# Edits to a minibinder against a putative pre-16S rRNA nuclease

The starting design was a helical minibinder of 67 residues, modelled against a putative pre-16S rRNA nuclease from unclassified bacteria. All structures and outcomes here were computed, and none was measured experimentally.

Target sequence: MAKILAIDWGEKKSGLAISDKEARFSFAYALLPSVGLEKEIKKIVKLEEISTVVLGRPRNMDGSLGSQAEKVFKFAEILSKEVNIPIKYEDETGTSSLVKSQMIKEGLHPEKNKDLIDKRAAQLILEGYLNEQNN

Starting binder: DERKYVKAFNMFLLLGEDNPEIVFKSIKKYLGVPSEEYYKIFLEKIKSVKTIDDIFDVFVKIYKELQ

Here is the predicted structure of the unmutated complex.
């Protein structure tokens, strides 16, 4: 009964992934405009009965939190006013080369499918979080 | 096992109706069942279904009966 929504937040568009009811698998859910996203998340949380939101937390190459993480924190503050469920963080570990490599194995052209890269990145955030919960 | 259905279903979620030929290839690759007609039935059946779990259940039911 613990469905988890992961968000790969960006300034223009944000990727969304949702787990199954048993938090074992990730589903690529949506790619949405970031303007007004908190209100769409509220609708999704209610519809899909989400128990936890996980935000990807970008880090600089030296491991520090930078201006990108600050923007994520500002979004998290806005979102916390719309939903009453926990908002947690997952450090981003995926790279575009890993996502592109996976896409090529699936017969996809990464250069023609940028939206797919963004959706897949959200799945990687969710999978990372789920793996940590099972250990 | 359930993971092959998850993989095929995610190709549908990622590509949707914009890339039906790739979705068909993925369904055949992971599930062994090539059927454009069943994809049309799937799309029709999910019009009344709202949650992603329920959509996945429809996907599994349709393609499991072909095996």
């Amino acid at each position: 009964m613990a469905k988890i929504l992961a968000i790969d937040w960006g300034e223009k568009k944000s990727g969304l992934a949702i787990s199954d009811k048993e938090a074992r698998f990730s589903f690529a859910y949506a790619l949405l405009p970031s303007v007004g996203l908190e209100k769409e998340i509220k609708k999704i949380v209610k519809l899909e009965e989400i128990s936890t939101v996980v935000l990807g937390r970008p880090r600089n190459m030296d491991g520090s939190l930078g201006s990108q993480a600050e923007k994520v924190f500002k979004f998290a503050e806005i979102l916390s006013k719309e939903v009453n469920i926990p908002i947690k963080y997952e450090d981003e570990t995926g790279t575009s080369s890993l996502v592109k490599s996976q896409m090529i194995k699936e017969g996809l052209h990464p250069e023609k499918n940028k939206d797919l890269i963004d959706k897949r990145a959200a799945q990687l955030i969710l999978e990372g979080y789920l793996n940590e919960q099972n250990n | 096992d359930e993971r092959k259905y998850v993989k095929a279903f995610n190709m549908f979620l990622l590509l949707g109706e914009d890339n039906p030929e790739i979705v068909f290839k993925s369904i055949k690759k992971y599930l062994g069942v090539p059927s454009e007609e069943y994809y049309k039935i799937f799309l029709e059946k999910i019009k009344s279904v709202k949650t992603i779990d329920d959509i996945f259940d429809v996907f599994v039911k349709i393609y499991k009966e072909l095996q």

Binder helix 1 lay along the target's Ser26–Tyr29 strand and reached target Leu116, Lys119 and Gln123. Helix 4 met the same strand and target Glu48, while helix 2 touched target Glu106 and Leu108. Each design was made by editing the binder of the current lead, initially the starting design, and compared with that lead.

## 1. E2D+K29V

Binder Glu2 formed a salt bridge with target Arg24 and packed on Phe25; binder Lys29 only grazed target Lys105 and Glu106. With both edits in place, predicted binding was weaker. Asp2 kept the packing but lost the bridge, probably through its shorter reach, and Val29 made no steady contact. Binder Asn10 also lost its hydrogen bond to target Gln123.

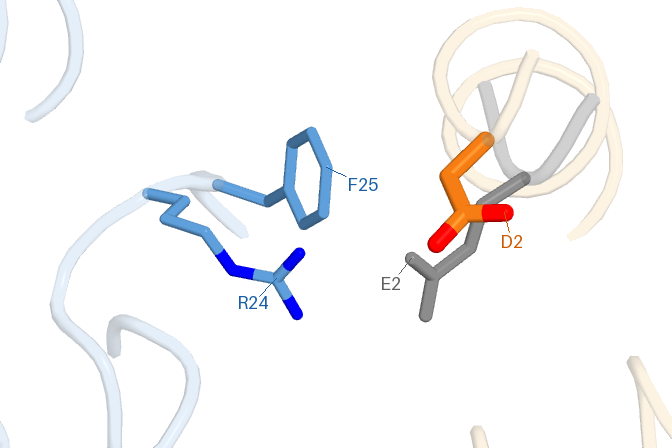
E2D near target Arg24 and Phe25, with the old side chain gray, the new one orange and target residues blue. Dashes in these pictures mark polar contacts in a single prediction; the text follows the consensus of the predictions, so the two can differ.

## 2. V6F+I52S

Binder Val6 packed on target Phe25 and Phe27. Binder Ile52 lay against target Phe27, Tyr29 and Glu48, with a backbone hydrogen bond to Glu48. The pair was highly detrimental to predicted binding, leaving no reliable pose. Phenylalanine may have crowded one site, or serine underfilled the other.

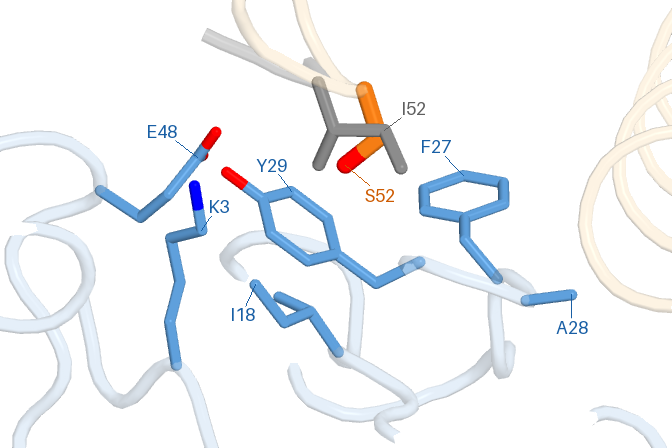
I52S laid onto the earlier pose, near target Phe27, Tyr29 and Glu48.

## 3. T51R

Binder Thr51, in a loop, brushed target Leu47 and Glu48. The variant's modelled interaction kept about the strength of the current lead. Arg51 packed on target Leu47 and Glu49 and formed a salt bridge with Glu49, but repulsion from nearby target Lys3 may have offset the gain.

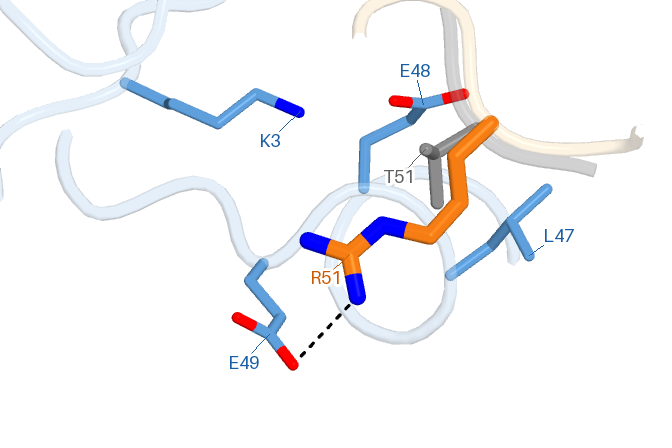
T51R with target Lys3, Leu47, Glu48 and Glu49.

## 4. I52W

Binder Ile52, on helix 4, nestled against target Phe27, Tyr29 and Glu48. With tryptophan there, predicted affinity was greatly diminished, and the binder could not be placed confidently. Together with the serine variant, this suggested a site suited to a medium-sized hydrophobic side chain.

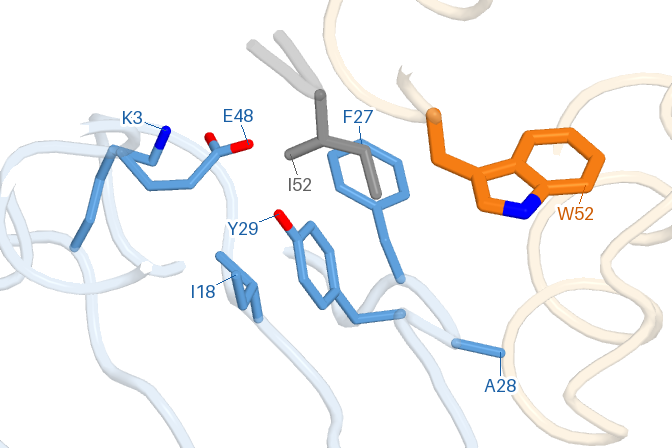
I52W laid onto the earlier pose, near target Ile18, Phe27, Tyr29 and Glu48.

## 5. E2F

Binder Glu2 paired with target Arg24 and rested on Phe25. After this edit, computed binding deteriorated sharply and the pose became uncertain. Phenylalanine cannot form a salt bridge, so, as with aspartate, losing the link to Arg24 was a plausible cause.

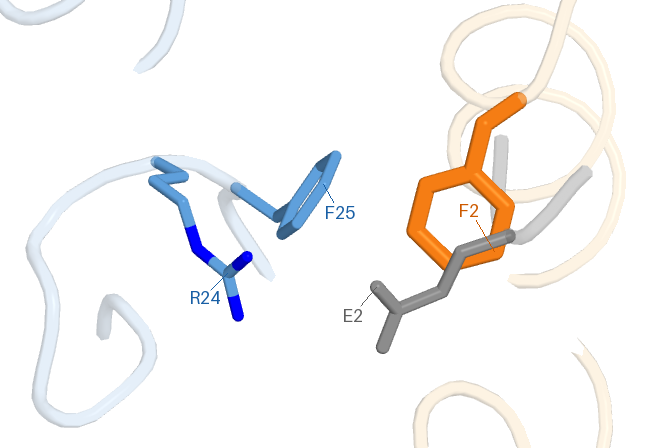
E2F with target Arg24 and Phe25.

## 6. F9L+M11K

Binder Phe9 packed on target Phe27, and binder Met11 on target Leu108. The model indicated severely impaired binding, with no dependable pose. Either the loss of an aromatic ring or a new charge beside a hydrophobic patch could have been responsible.

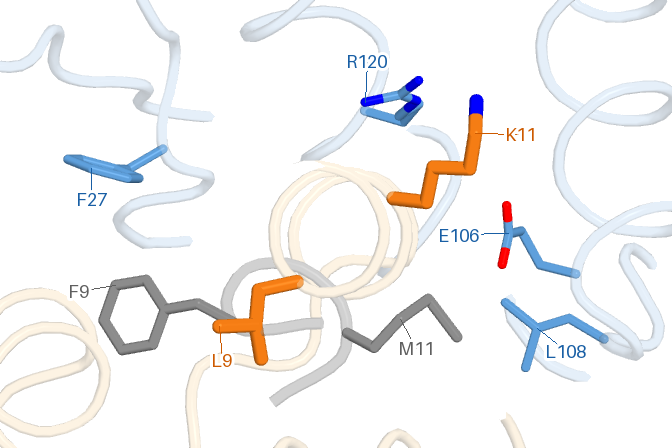
F9L+M11K laid onto the earlier pose, with target Phe27, Glu106, Leu108 and Arg120.

## 7. E2H+I52W

Binder Glu2 bridged to target Arg24, and binder Ile52 packed around target Phe27 and Tyr29. With these edits, predicted binding was far weaker and no trustworthy pose emerged. I52W alone had done the same, so little could be learned about histidine.

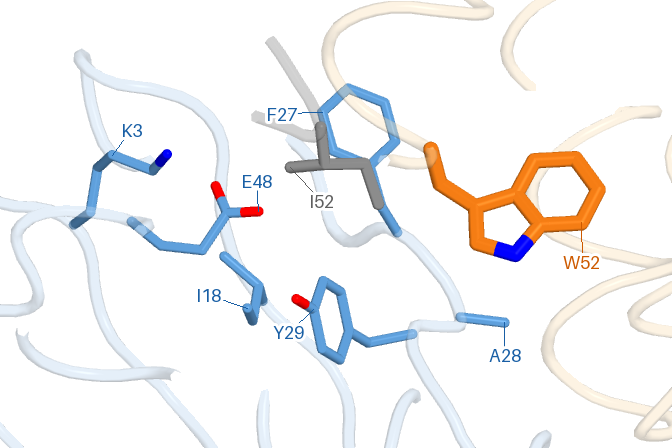
I52W laid onto the earlier pose, beside target Phe27, Tyr29 and Glu48.

## 8. F9M+F56T

Binder Phe9 and Phe56 converged on target Phe27 from helices 1 and 4. For predicted binding, replacing both was strongly detrimental, and the binder's placement was unresolved. Methionine and threonine probably covered the target ring less fully, although their effects could not be separated.

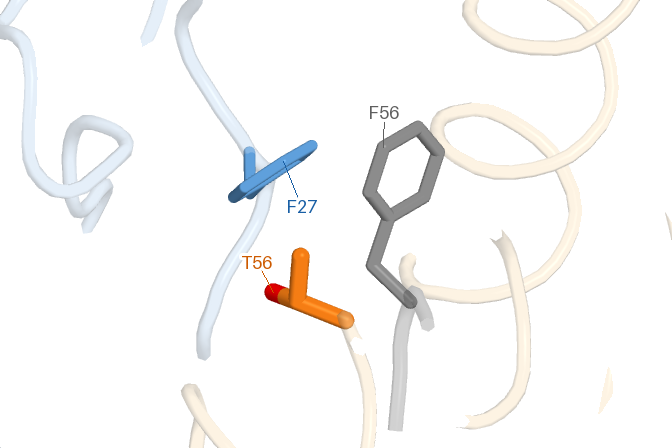
F56T laid onto the earlier pose, with target Phe27.

## 9. L13I

Binder Leu13 packed on target Phe27 and Ala28, and its backbone hydrogen-bonded to target Lys119. The variant's modelled interaction lost strength against the current lead. Ile13 touched target Ala28 and Tyr29 but gave up Phe27 and Lys119, and binder Asn10 lost target Gln123. Branching nearer the backbone probably shifted the helix, and new helix 4 contacts with target Ile18, Asp20 and Lys21 did not compensate.

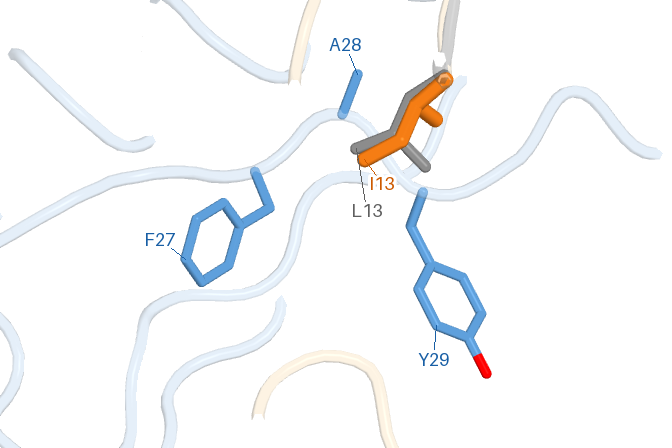
L13I with target Phe27, Ala28 and Tyr29.

## 10. F9L+N10D

Binder Phe9 rested on target Phe27, while binder Asn10 hydrogen-bonded to target Gln123 and the backbone of Ser26 and Ala28. Predicted affinity was diminished. Leu9 still reached Phe27, but Asp10 kept only Gln123, probably because a carboxylate cannot both donate and accept hydrogen bonds as an amide does. That a pose survived with F9L suggested that M11K had contributed to the result of design 6.

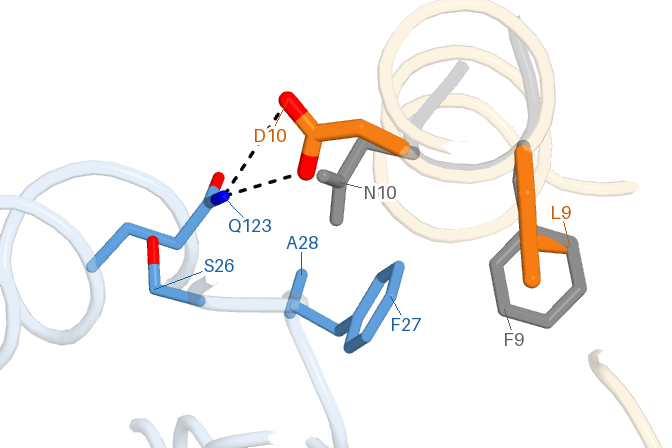
F9L+N10D with target Ser26, Phe27, Ala28 and Gln123.

## 11. L13Y+L15I

Binder Leu13 sat on target Phe27 and Ala28, and binder Leu15 on target Leu108 and Leu116. Computed binding deteriorated greatly. Ile15 kept both partners, whereas Tyr13 only skimmed target Ala28 and Tyr29, and binder Asn10 again lost target Gln123. A poor fit at position 13 seemed the likelier cause.

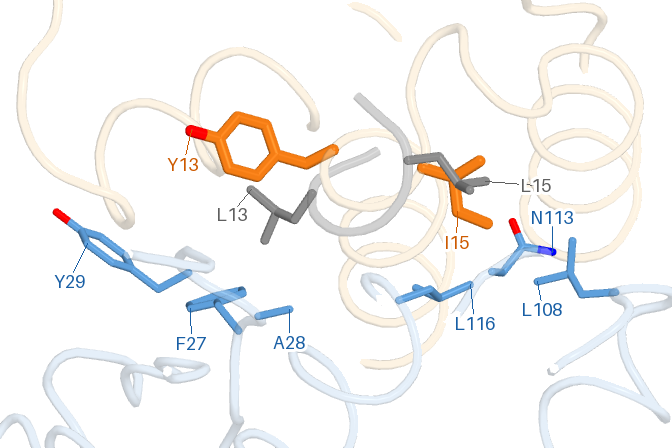
L13Y+L15I with target Phe27, Ala28, Tyr29, Leu108 and Leu116.

## 12. L15F+Y30F

Binder Leu15 packed on target Leu108 and Leu116, and binder Tyr30 hydrogen-bonded to target Glu106. The model indicated essentially unaltered binding. Phe15 retained both leucine contacts, while Phe30, lacking a hydroxyl, had no lasting partner. The hydrogen bond appeared dispensable, unless the larger Phe15 made up for it.

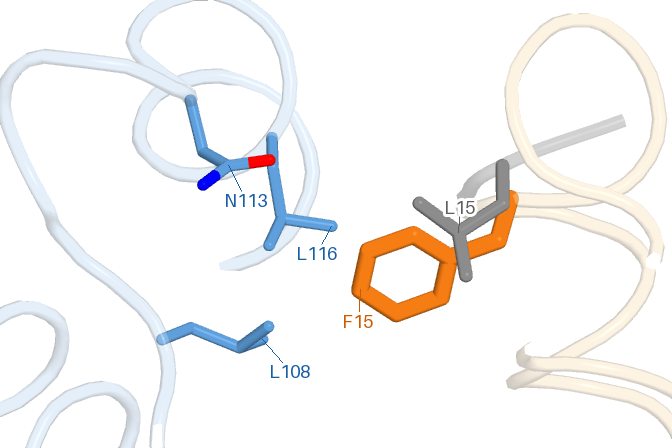
L15F with target Leu108, Asn113 and Leu116.

## 13. L13F+Y30F

Binder Leu13 contacted target Phe27, Ala28 and Lys119, and binder Tyr30 reached target Glu106. With both replaced, predicted binding was weaker. Neither phenylalanine held a steady contact, and the backbone bond to Lys119 passed to binder Leu14. Since Y30F had been tolerated in design 12, the ring at position 13 was the stronger suspect.

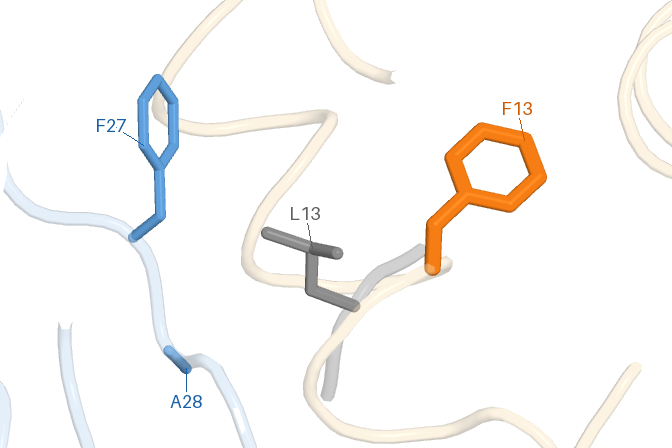
L13F with target Phe27 and Ala28.

## 14. L13G+F56H

Binder Leu13 and Phe56 both leaned on target Phe27. These edits were very detrimental to predicted binding and gave no credible pose. Glycine removes the side chain and tends to destabilize helices, while histidine is more polar than phenylalanine; either could have undone the hydrophobic cluster.

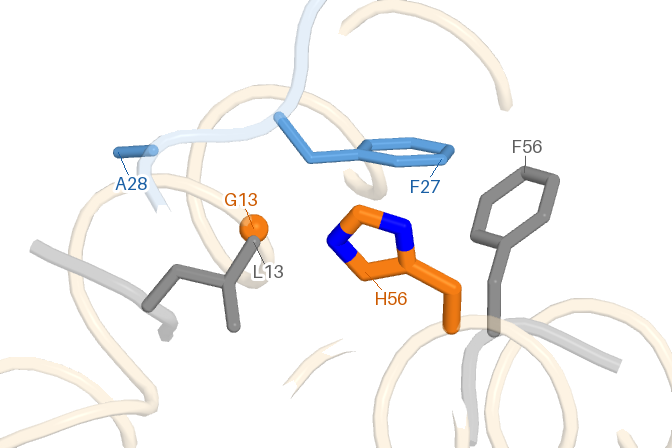
L13G+F56H laid onto the earlier pose, with target Phe27 and Ala28.

## 15. F9A+L15K

Binder Phe9 covered target Phe27, and binder Leu15 met target Leu108 and Leu116. The modelled interaction lost much of its strength, and the pose was undetermined. Alanine may have left a gap, and lysine probably suited the leucine patch less well than isoleucine or phenylalanine had.

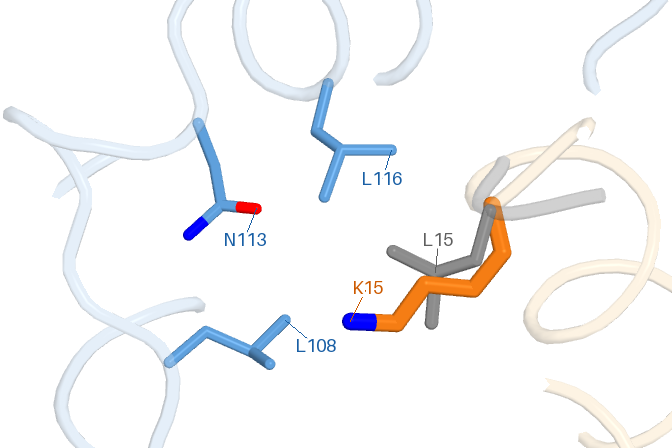
L15K with target Leu108, Asn113 and Leu116.

## 16. I55K+D57E

Binder Ile55 and Asp57, on helix 4, had no steady contact with the target. Predicted affinity improved, and this design became the current lead. Neither new residue engaged the target, although binder Asn10 now also packed on target Phe27. The contacts did not clearly explain the gain; glutamate's greater helix propensity was one possible contributor.

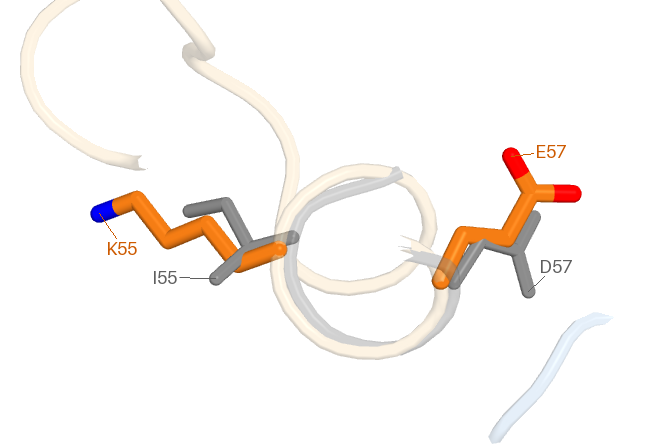
I55K+D57E, with no target residue close enough to be drawn.

## 17. K28E

Binder Lys28, on helix 2, had no persistent target partner. Added to I55K+D57E, this edit improved computed binding and was carried forward. Glu28 likewise made no steady contact, so the effect was presumably indirect, perhaps through the binder's charge balance.

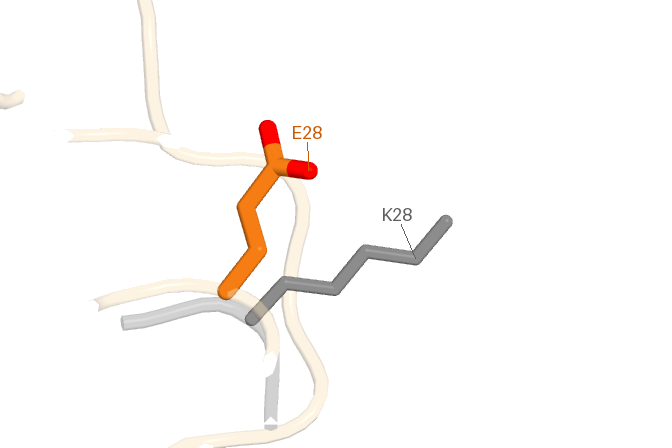
K28E, with no target residue within drawing range.

## The final design and what the target wants

The best design overall carried K28E+I55K+D57E and was predicted to bind better than the start, with a confidently modelled interface.

Final binder: DERKYVKAFNMFLLLGEDNPEIVFKSIEKYLGVPSEEYYKIFLEKIKSVKTIDDKFEVFVKIYKELQ

Binder Lys29 now formed a salt bridge with target Glu106, and binder Leu14 also reached target Arg120. Target Leu108 no longer had a steady partner.

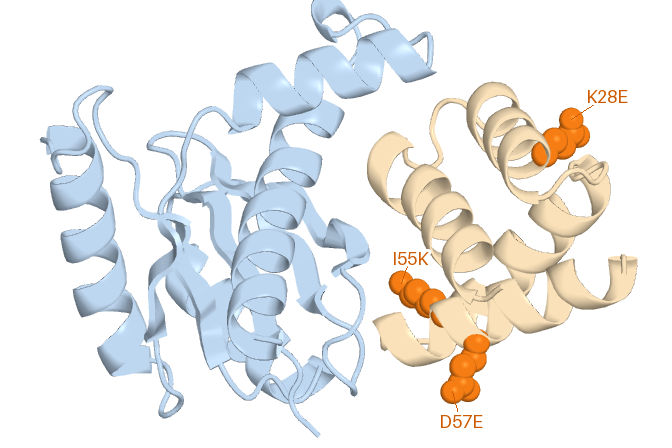
The final complex, with the target pale blue, the binder pale orange and the changed side chains as orange spheres.

The predictions favored a close-fitting hydrophobic cluster around target Phe27, built from binder Val6, Phe9, Leu13, Ile52 and Phe56. Single edits supported leucine at 13 and isoleucine at 52; evidence for the others came only from paired edits. The favored polar anchors were glutamate at binder position 2, long enough to reach target Arg24, and asparagine at 10, bonding to the target strand's backbone. Binder Leu14 and Leu15 covered target Leu116, with position 15 apparently accepting a larger hydrophobic residue.

The predictions argued against bulky rings at binder positions 13 and 52, small or polar residues around target Phe27, lysine at 11 or 15, and losing the Arg24 salt bridge. Binder positions 30 and 51 appeared more permissive. The only predicted gains came from charged residues placed outside the interface, with its core left intact.